# Fitting a minibinder to a blue-light photoreceptor

A binder for this site has to cover hydrophobic side chains on a β-sheet and a neighboring helix while accommodating the polar and charged groups around them. Burying a greasy surface is usually favorable, but taking water away from a polar group costs energy unless a new partner replaces it.

The target is a blue-light photoreceptor from Bacillaceae, and the binder is a helical protein of 86 residues. All structures and binding effects described here come from computation, with none measured in the laboratory.

Target sequence: MINLDATFFSNSLDYTGIGIVITDPSLKDNPIIFINQGFTDITQYHLEEVIGRNCRFLQGEDTNKDEIAKLKQTLSRFGRYKTELLNYKKDGTPFWNELSIDPAKNNKDDKTYFVGVQKDITKRKTIELAHLETIKEYDHLPCPIIPLLHDIGVMPIVGLVTKGRISTLIEATKRSIHDHTITTLAVDVSCINNVDEATFEALLDLHDHLHSVGTKMVVTGLAEQQLVAPLDMQTFLASKLKRAASTQALLLKMNEK

Starting binder: MEIRDLIALIFNALLNESGLSEEKKKAYRKEYEEVVNNTKSDKEMDEQLKDFKENVTADNFTDEDIVKIAIFLAYLFEKYQKEKKQ

Modelled complex:
């Protein structure tokens, strides 16, 4: 059993906000043998409450079961593992635990222990999840098609072009093509900050749909500084997608004929 | 398991988890060994600890700072053990 000297060590690490836990897999169910003050500050569990217990008591209803299974498998083969788990404080408050576990051999007793390093990343995860929710809102943004000359329409794209949003864009083109007899659609990307790999794939999917219904697609407003996708993908997609410098340039060119 | 063993396990885990270069990891392992073998000057360590306390706050701890804290813990433990045996 760890005594007063272990408490001295634990208190010296409390400035970090990092939780340290050591477990002994040579004992039944890999029990906790040591925690620092950082563990207590994060989880609200004190040393006397956790010694001899397996760390699973931190888990709850919304803890990712696939990550728990991977953790168990890795520990059974004495591997290193790093993950982000939803854990629960003693009062039931959820928190995101960035957990790194390393096996460590103690030469004096010839036993291997697991040393877990825990960080509360709830603040970072909250911001990240709010950002992802904002991205999902783009999946449902309407994208009007504006008829211009005779059989040319323009679809200005604002915001992110996600795979979910492609379904919305395709549905919009079906209605507008039917209503306005559009045979050429200018897809204007001048308002997109970064045209990455996902954006190129989305534009190709849209192109393939428009082609299948007899409508030509022209990408307009694409500048070199927007391109963040790999060069080989850019080259491949340039061979598949027609481009014009701007919607205005496209209209001028077509008006000459 | 003795406290000295706990300190060693924790130091190695924190060092391995750090994003530090292999050159820096090697340097900190050497410093750790000098501390636990009592070959590092108490005066030098006391100066480093003073500088650390004055320049580092909880809001800006880096991985390197955390490794240094583990070394300071080893130093304080060894110093305590020397004083206890006298």
């Amino acid at each position: 059993m760890i005594n007063l000297d272990a408490t001295f060590f634990s208190n010296s690490l409390d400035y970090t906000g990092i939780g340290i836990v050591i477990t002994d897999p040579s004992l039944k169910d890999n029990p906790i043998i040591f925690i620092n003050q950082g563990f207590t500050d994060i989880t609200q569990y004190h040393l006397e409450e956790v010694i001899g217990r397996n760390c699973r008591f931190l888990q709850g209803e919304d803890t990712n079961k696939d990550e728990i299974a991977k953790l168990k498998q890795t520990l059974s083969r004495f591997g290193r593992y790093k993950t982000e788990l939803l854990n629960y404080k003693k009062d039931g408050t959820p928190f995101w635990n960035e957990l790194s576990i390393d096996p460590a051999k103690n030469n004096k007793d010839d036993k291997t222990y697991f040393v877990g390093v825990q960080k509360d990343i709830t603040k970072r995860k909250t911001i990240e999840l709010a950002h992802l929710e904002t991205i999902k809102e783009y999946d449902h943004l309407p994208c009007p098609i504006i008829p211009l000359l005779h059989d040319i329409g323009v679809m200005p794209i604002v915001g992110l072009v996600t795979k979910g949003r492609i379904s919305t864009l395709i549905e919009a083109t079906k209605r507008s093509i039917h209503d306005h007899t559009i045979t050429t659609l200018a897809v204007d990307v001048s308002c997109i900050n970064n045209v990455d790999e996902a954006t190129f794939e989305a534009l190709l999917d849209l192109h393939d749909h428009l082609h299948s219904v007899g409508t030509k697609m022209v990408v307009t407003g694409l500048a070199e500084q927007q391109l963040v996708a790999p060069l080989d993908m850019q080259t491949f997609l340039a061979s598949k997608l027609k481009r014009a410098a701007s919607t205005q340039a496209l209209l001028l060119k077509m008006n000459e004929k | 398991m003795e406290i000295r063993d706990l300190i060693a396990l924790i130091f190695n885990a924190l060092l391995n988890e750090s994003g530090l270069s292999e050159e820096k990891k090697k340097a900190y392992r050497k410093e750790y060994e000098e501390v636990v073998n009592n070959t590092k000057s108490d005066k030098e360590m006391d100066e480093q600890l003073k500088d650390f306390k004055e320049n580092v706050t909880a809001d800006n701890f880096t991985d390197e700072d955390i490794v240094k804290i583990a070394i300071f813990l080893a130093y304080l433990f060894e110093k305590y053990q020397k004083e206890k045996k006298q």

Each candidate mutates the working design, meaning the best binder so far, and is compared with it.

## 1. D5W and A13Y

The pair D5W and A13Y is strongly disfavored by the calculation. In the working design, binder Asp5 forms a salt bridge with target Lys108, and binder Ala13 sits against target Val115. The candidate cannot be placed reliably on the target. Losing the charge or crowding the sheet with a large ring could each be responsible.

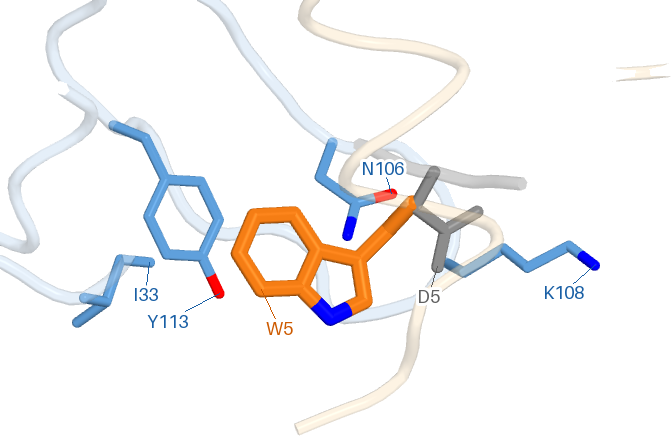
D5W beside target Ile33, Asn106, Lys108 and Tyr113, with the old side chain in gray, the new one in orange and target residues in blue. These views use one predicted model apiece and draw its polar contacts as dashes; the text goes by what most predictions agree on, which may be fewer bonds.

## 2. A13I and L73I

Combining A13I with L73I comes out far behind in the prediction, again without a trustworthy binding geometry. Binder Leu73, in helix 4, had rested against target Phe9 and Ser12. Isoleucine branches close to the backbone, so it may fit poorly there or in the space that binder Ala13 occupied. The two effects cannot be separated.

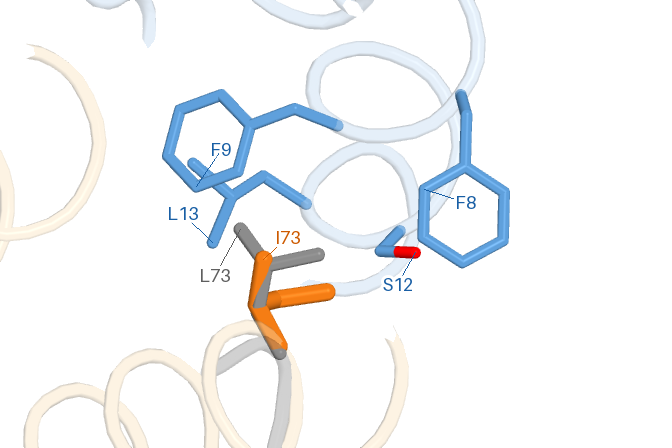
L73I, overlaid on the working design's pose, with target Phe8, Phe9, Ser12 and Leu13.

## 3. L6A

L6A is predicted to be neutral. Leu6, in binder helix 1, leans on target Phe34, whereas alanine only grazes that ring and target Ile22. The binder shifts, bringing its Ile3 against target Leu4 and Phe9, which may offset the loss. The working design keeps leucine.

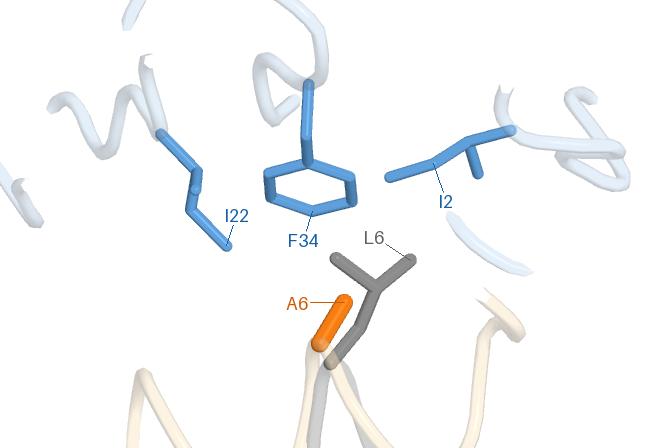
L6A with target Ile2, Ile22 and Phe34.

## 4. F61W

With F61W, the prediction is essentially unchanged. This binder loop residue keeps its contacts with target Tyr15 and Thr16 and adds a hydrogen bond to the Tyr15 backbone, while binder Ile66 loses touch with Thr16. A new hydrogen bond may gain little if it merely replaces one to water. The mutation is not kept.

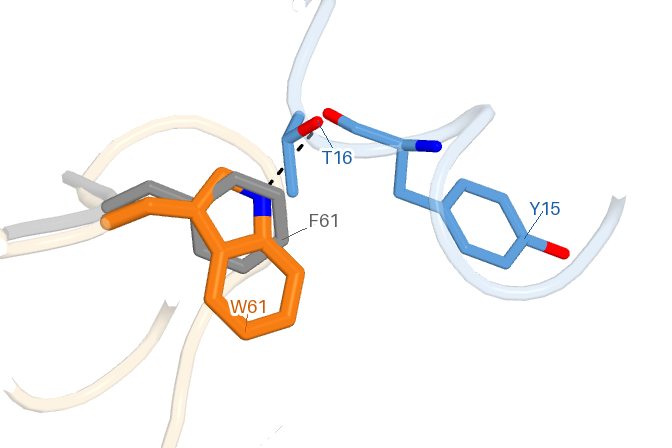
F61W next to target Tyr15 and Thr16.

## 5. I69Y

I69Y is strongly favored by the calculation. From binder helix 4, isoleucine reached only target Thr16. Tyrosine spans target Leu13, Thr16, Ile18 and Ile20 and hydrogen-bonds to Asn36. A ring with a hydroxyl tip seems well suited to a hydrophobic patch that has a polar partner at its edge.

The binder also repositions, and its Arg4 no longer lies close to the similarly charged target Lys108, which may help. This candidate becomes the working design.

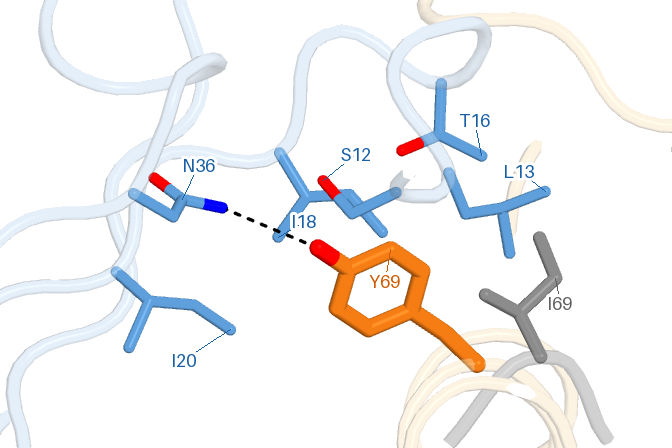
I69Y among target Ser12, Leu13, Thr16, Ile18, Ile20 and Asn36.

## 6. Y80W

Y80W comes out about level with the working design. Tyr80, late in binder helix 4, hydrogen-bonds to target Asp5 and touches target Phe8, while tryptophan finds no lasting partner. Those contacts appear to contribute little, but the change offers no advantage and tyrosine stays.

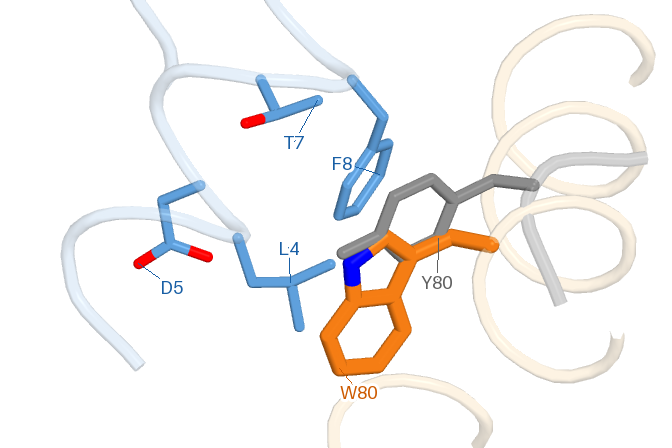
Y80W near target Leu4, Asp5, Thr7 and Phe8.

## 7. L9P

L9P is predicted to be deleterious. Binder Leu9 nestles among target Ile22, Ala104, Asn106 and Tyr113, and proline retains only Ala104. Proline also lacks the backbone NH needed for helical hydrogen bonding, so strain in helix 1 may add to the cost of the lost packing.

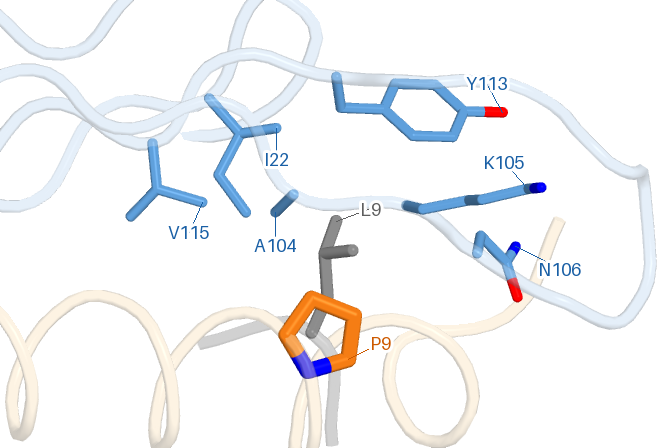
L9P with target Ile22, Ala104, Lys105, Asn106, Tyr113 and Val115.

## 8. Y69L

The Y69L candidate falls far behind in the prediction. Leucine still touches target Leu13, but gives up Thr16, Ile18, Ile20 and the hydrogen bond to Asn36. Taken with the original isoleucine, this suggests that hydrophobicity alone is insufficient here, although it does not distinguish the value of tyrosine's ring from that of its hydroxyl.

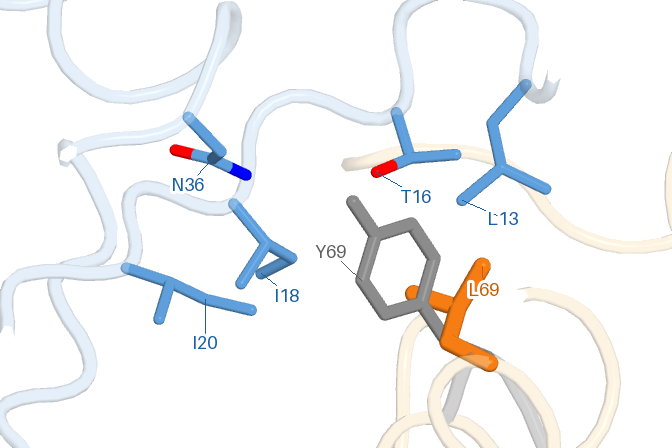
Y69L facing target Leu13, Thr16, Ile18, Ile20 and Asn36.

## 9. I10W and A13E

The calculation strongly disfavors I10W together with A13E. Binder Ile10 had lain against target Ile20 and Ile22, and binder Ala13 against target Val115, but the candidate yields no dependable complex. Tryptophan may be too bulky, and glutamate would put a charge against a hydrophobic strand. Enlarging Ala13 is common to this candidate and the first two, though it was always paired with another change.

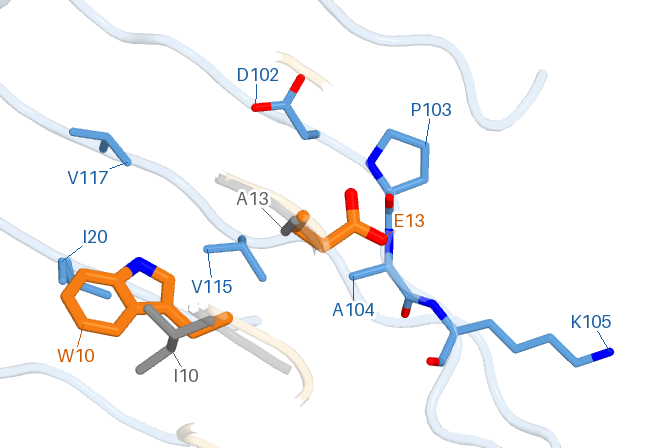
I10W and A13E, overlaid on the working design's pose, with target Ile20, Asp102, Pro103, Ala104, Lys105, Val115 and Val117.

## 10. I10F and F77W

I10F plus F77W comes out behind in the prediction. Phenylalanine at binder position 10 keeps target Ile20 but loses Ile22, while tryptophan at 77 preserves the contact with target Phe8. A flat ring may fit the sheet less well than isoleucine, but either mutation could carry the cost.

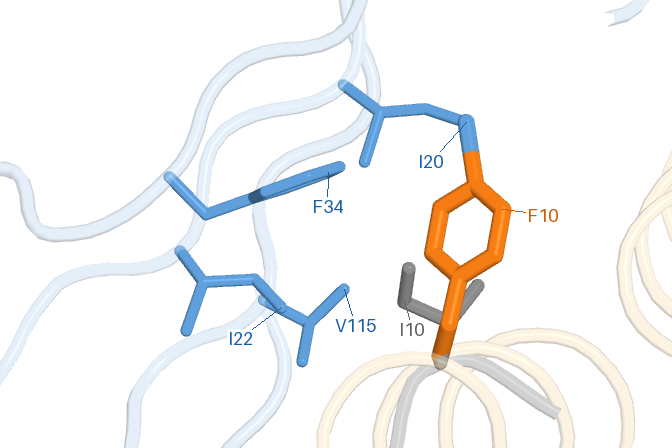
I10F with target Ile20, Ile22, Phe34 and Val115.

## 11. E17R

E17R is predicted to be beneficial. Glu17, in binder helix 1, held its negative charge near target Asp102. Arginine forms a salt bridge with that aspartate and a hydrogen bond to target Ser100. Turning repulsion into attraction plausibly outweighs having the positive target Lys82 nearby. Arg17 is carried forward.

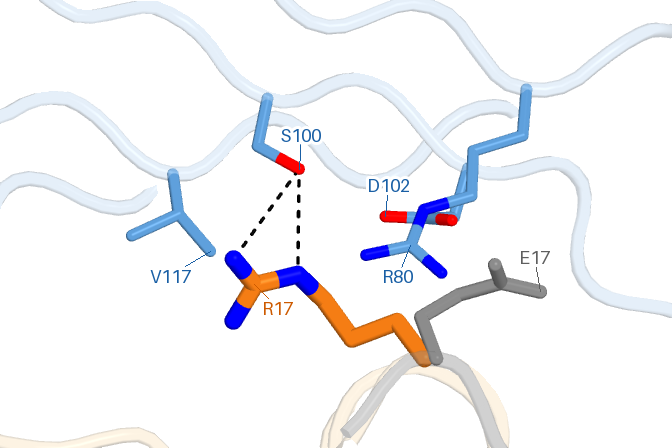
E17R beside target Arg80, Ser100, Asp102 and Val117.

## 12. F77Y

The calculation is indifferent to F77Y. Binder Phe77 rests against target Phe8, and tyrosine only brushes it, with no hydrogen bond to the target from the added hydroxyl. This contact seems to tolerate loosening. Phenylalanine remains.

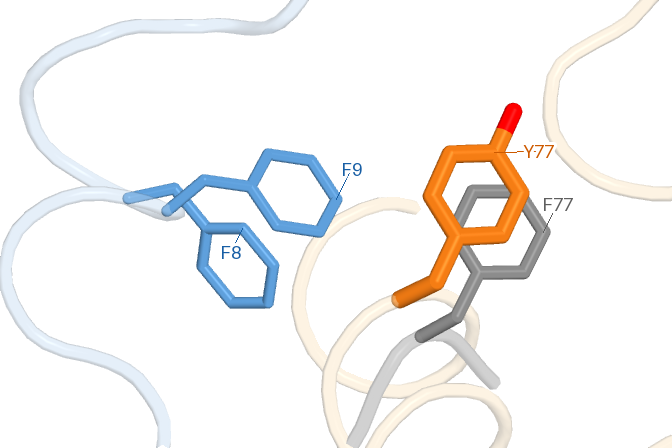
F77Y with target Phe8 and Phe9.

## 13. R17H and A58E

Together, R17H and A58E are disfavored by the calculation. Histidine hydrogen-bonds to target Asp102, but the salt bridge and the hydrogen bond to target Ser100 disappear. In the binder loop, Ala58 had skimmed target Thr16, Gly17 and Lys119, and glutamate makes no persistent contact. The shorter, mostly uncharged histidine is a plausible cause, though it is not tested alone.

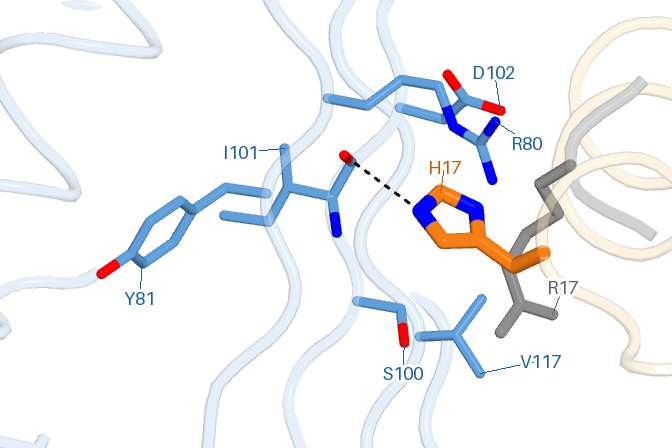
R17H among target Arg80, Tyr81, Ser100, Ile101, Asp102 and Val117.

## 14. L9R

L9R comes out behind in the prediction. Arginine hydrogen-bonds to target Asn106 and the backbones of Ala104 and Lys111, and forms a salt bridge with target Asp109. However, it abandons leucine's contacts with target Ile22 and Val115, and binder Asp5 loses its salt bridge to target Lys108. The new polar bonds apparently fail to repay those losses and the cost of stripping water from a charge.

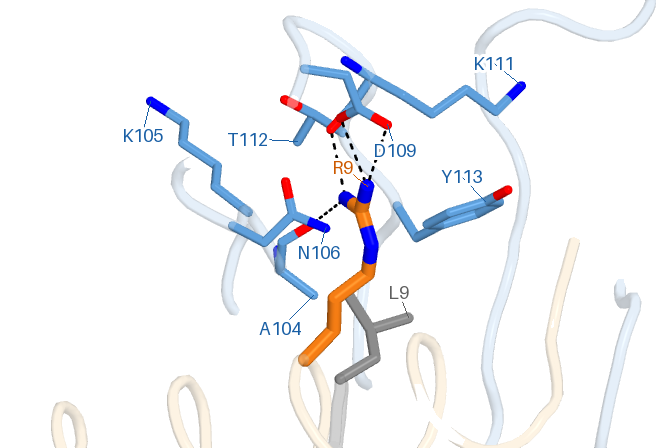
L9R with target Ala104, Lys105, Asn106, Asp109, Lys111, Thr112 and Tyr113.

## 15. L76R

L76R makes no appreciable difference to the prediction. This residue in binder helix 4 trades contact with target Leu13 for contact with Ser12 and a hydrogen bond to the Asn11 backbone. The exchange looks roughly even, and the working design retains leucine.

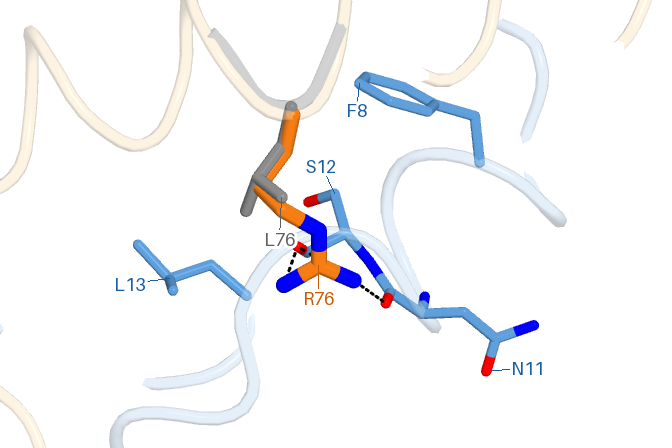
L76R near target Phe8, Asn11, Ser12 and Leu13.

## 16. N12K and F61I

N12K with F61I is favored by the calculation. Binder Asn12 had no consistent partner on the target, whereas the longer lysine hydrogen-bonds to the backbone of target Lys105. Binder Ile61 touches target Thr16 and Ile18, where phenylalanine had touched Ile18 and Lys119. Either change could explain the gain, which comes even though binder Leu9 loses target Ile22 and Val115. Both mutations are kept.

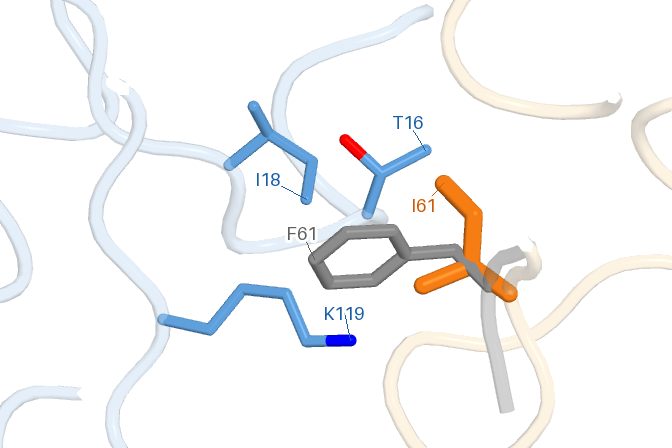
F61I with target Thr16, Ile18 and Lys119.

## What this target wants from a binder

The best design overall carries N12K, E17R, F61I and I69Y. It comes out far ahead of the start in the prediction, and its interface is modelled with confidence.

Final binder: MEIRDLIALIFKALLNRSGLSEEKKKAYRKEYEEVVNNTKSDKEMDEQLKDFKENVTADNITDEDIVKYAIFLAYLFEKYQKEKKQ

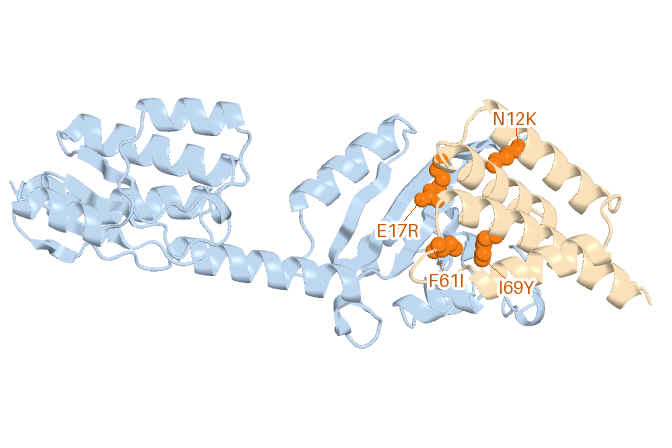
The final complex, with the target in pale blue, the binder in pale orange and side chains that differ from the start as orange spheres.

Binder helices 1 and 4 carry most of the modelled interface. The clearest predicted preference is for tyrosine at binder position 69, lying against target Leu13 and hydrogen-bonding to Asn36. Along helix 1, the predictions favor keeping Leu9 and Ile10 as aliphatic contacts with the sheet, and probably a small residue at 13, opposite target Val115.

Around that core, they favor arginine at binder position 17, near target Ser100 and Asp102, and the combination of binder Lys12 and Ile61. Binder Asp5 retains its salt bridge to target Lys108, although its individual value is untested. Binder positions 6, 76, 77 and 80 each tolerate a single substitution without gaining from it.

The predictions argue against leucine or isoleucine at 69, proline or arginine at 9, and a negative charge at 17. Larger residues at 10 and 13 are also suspect, on the evidence of paired mutations only. Extra hydrogen bonds alone do not ensure a predicted gain, so each should be weighed against the packing and charge pairing it displaces.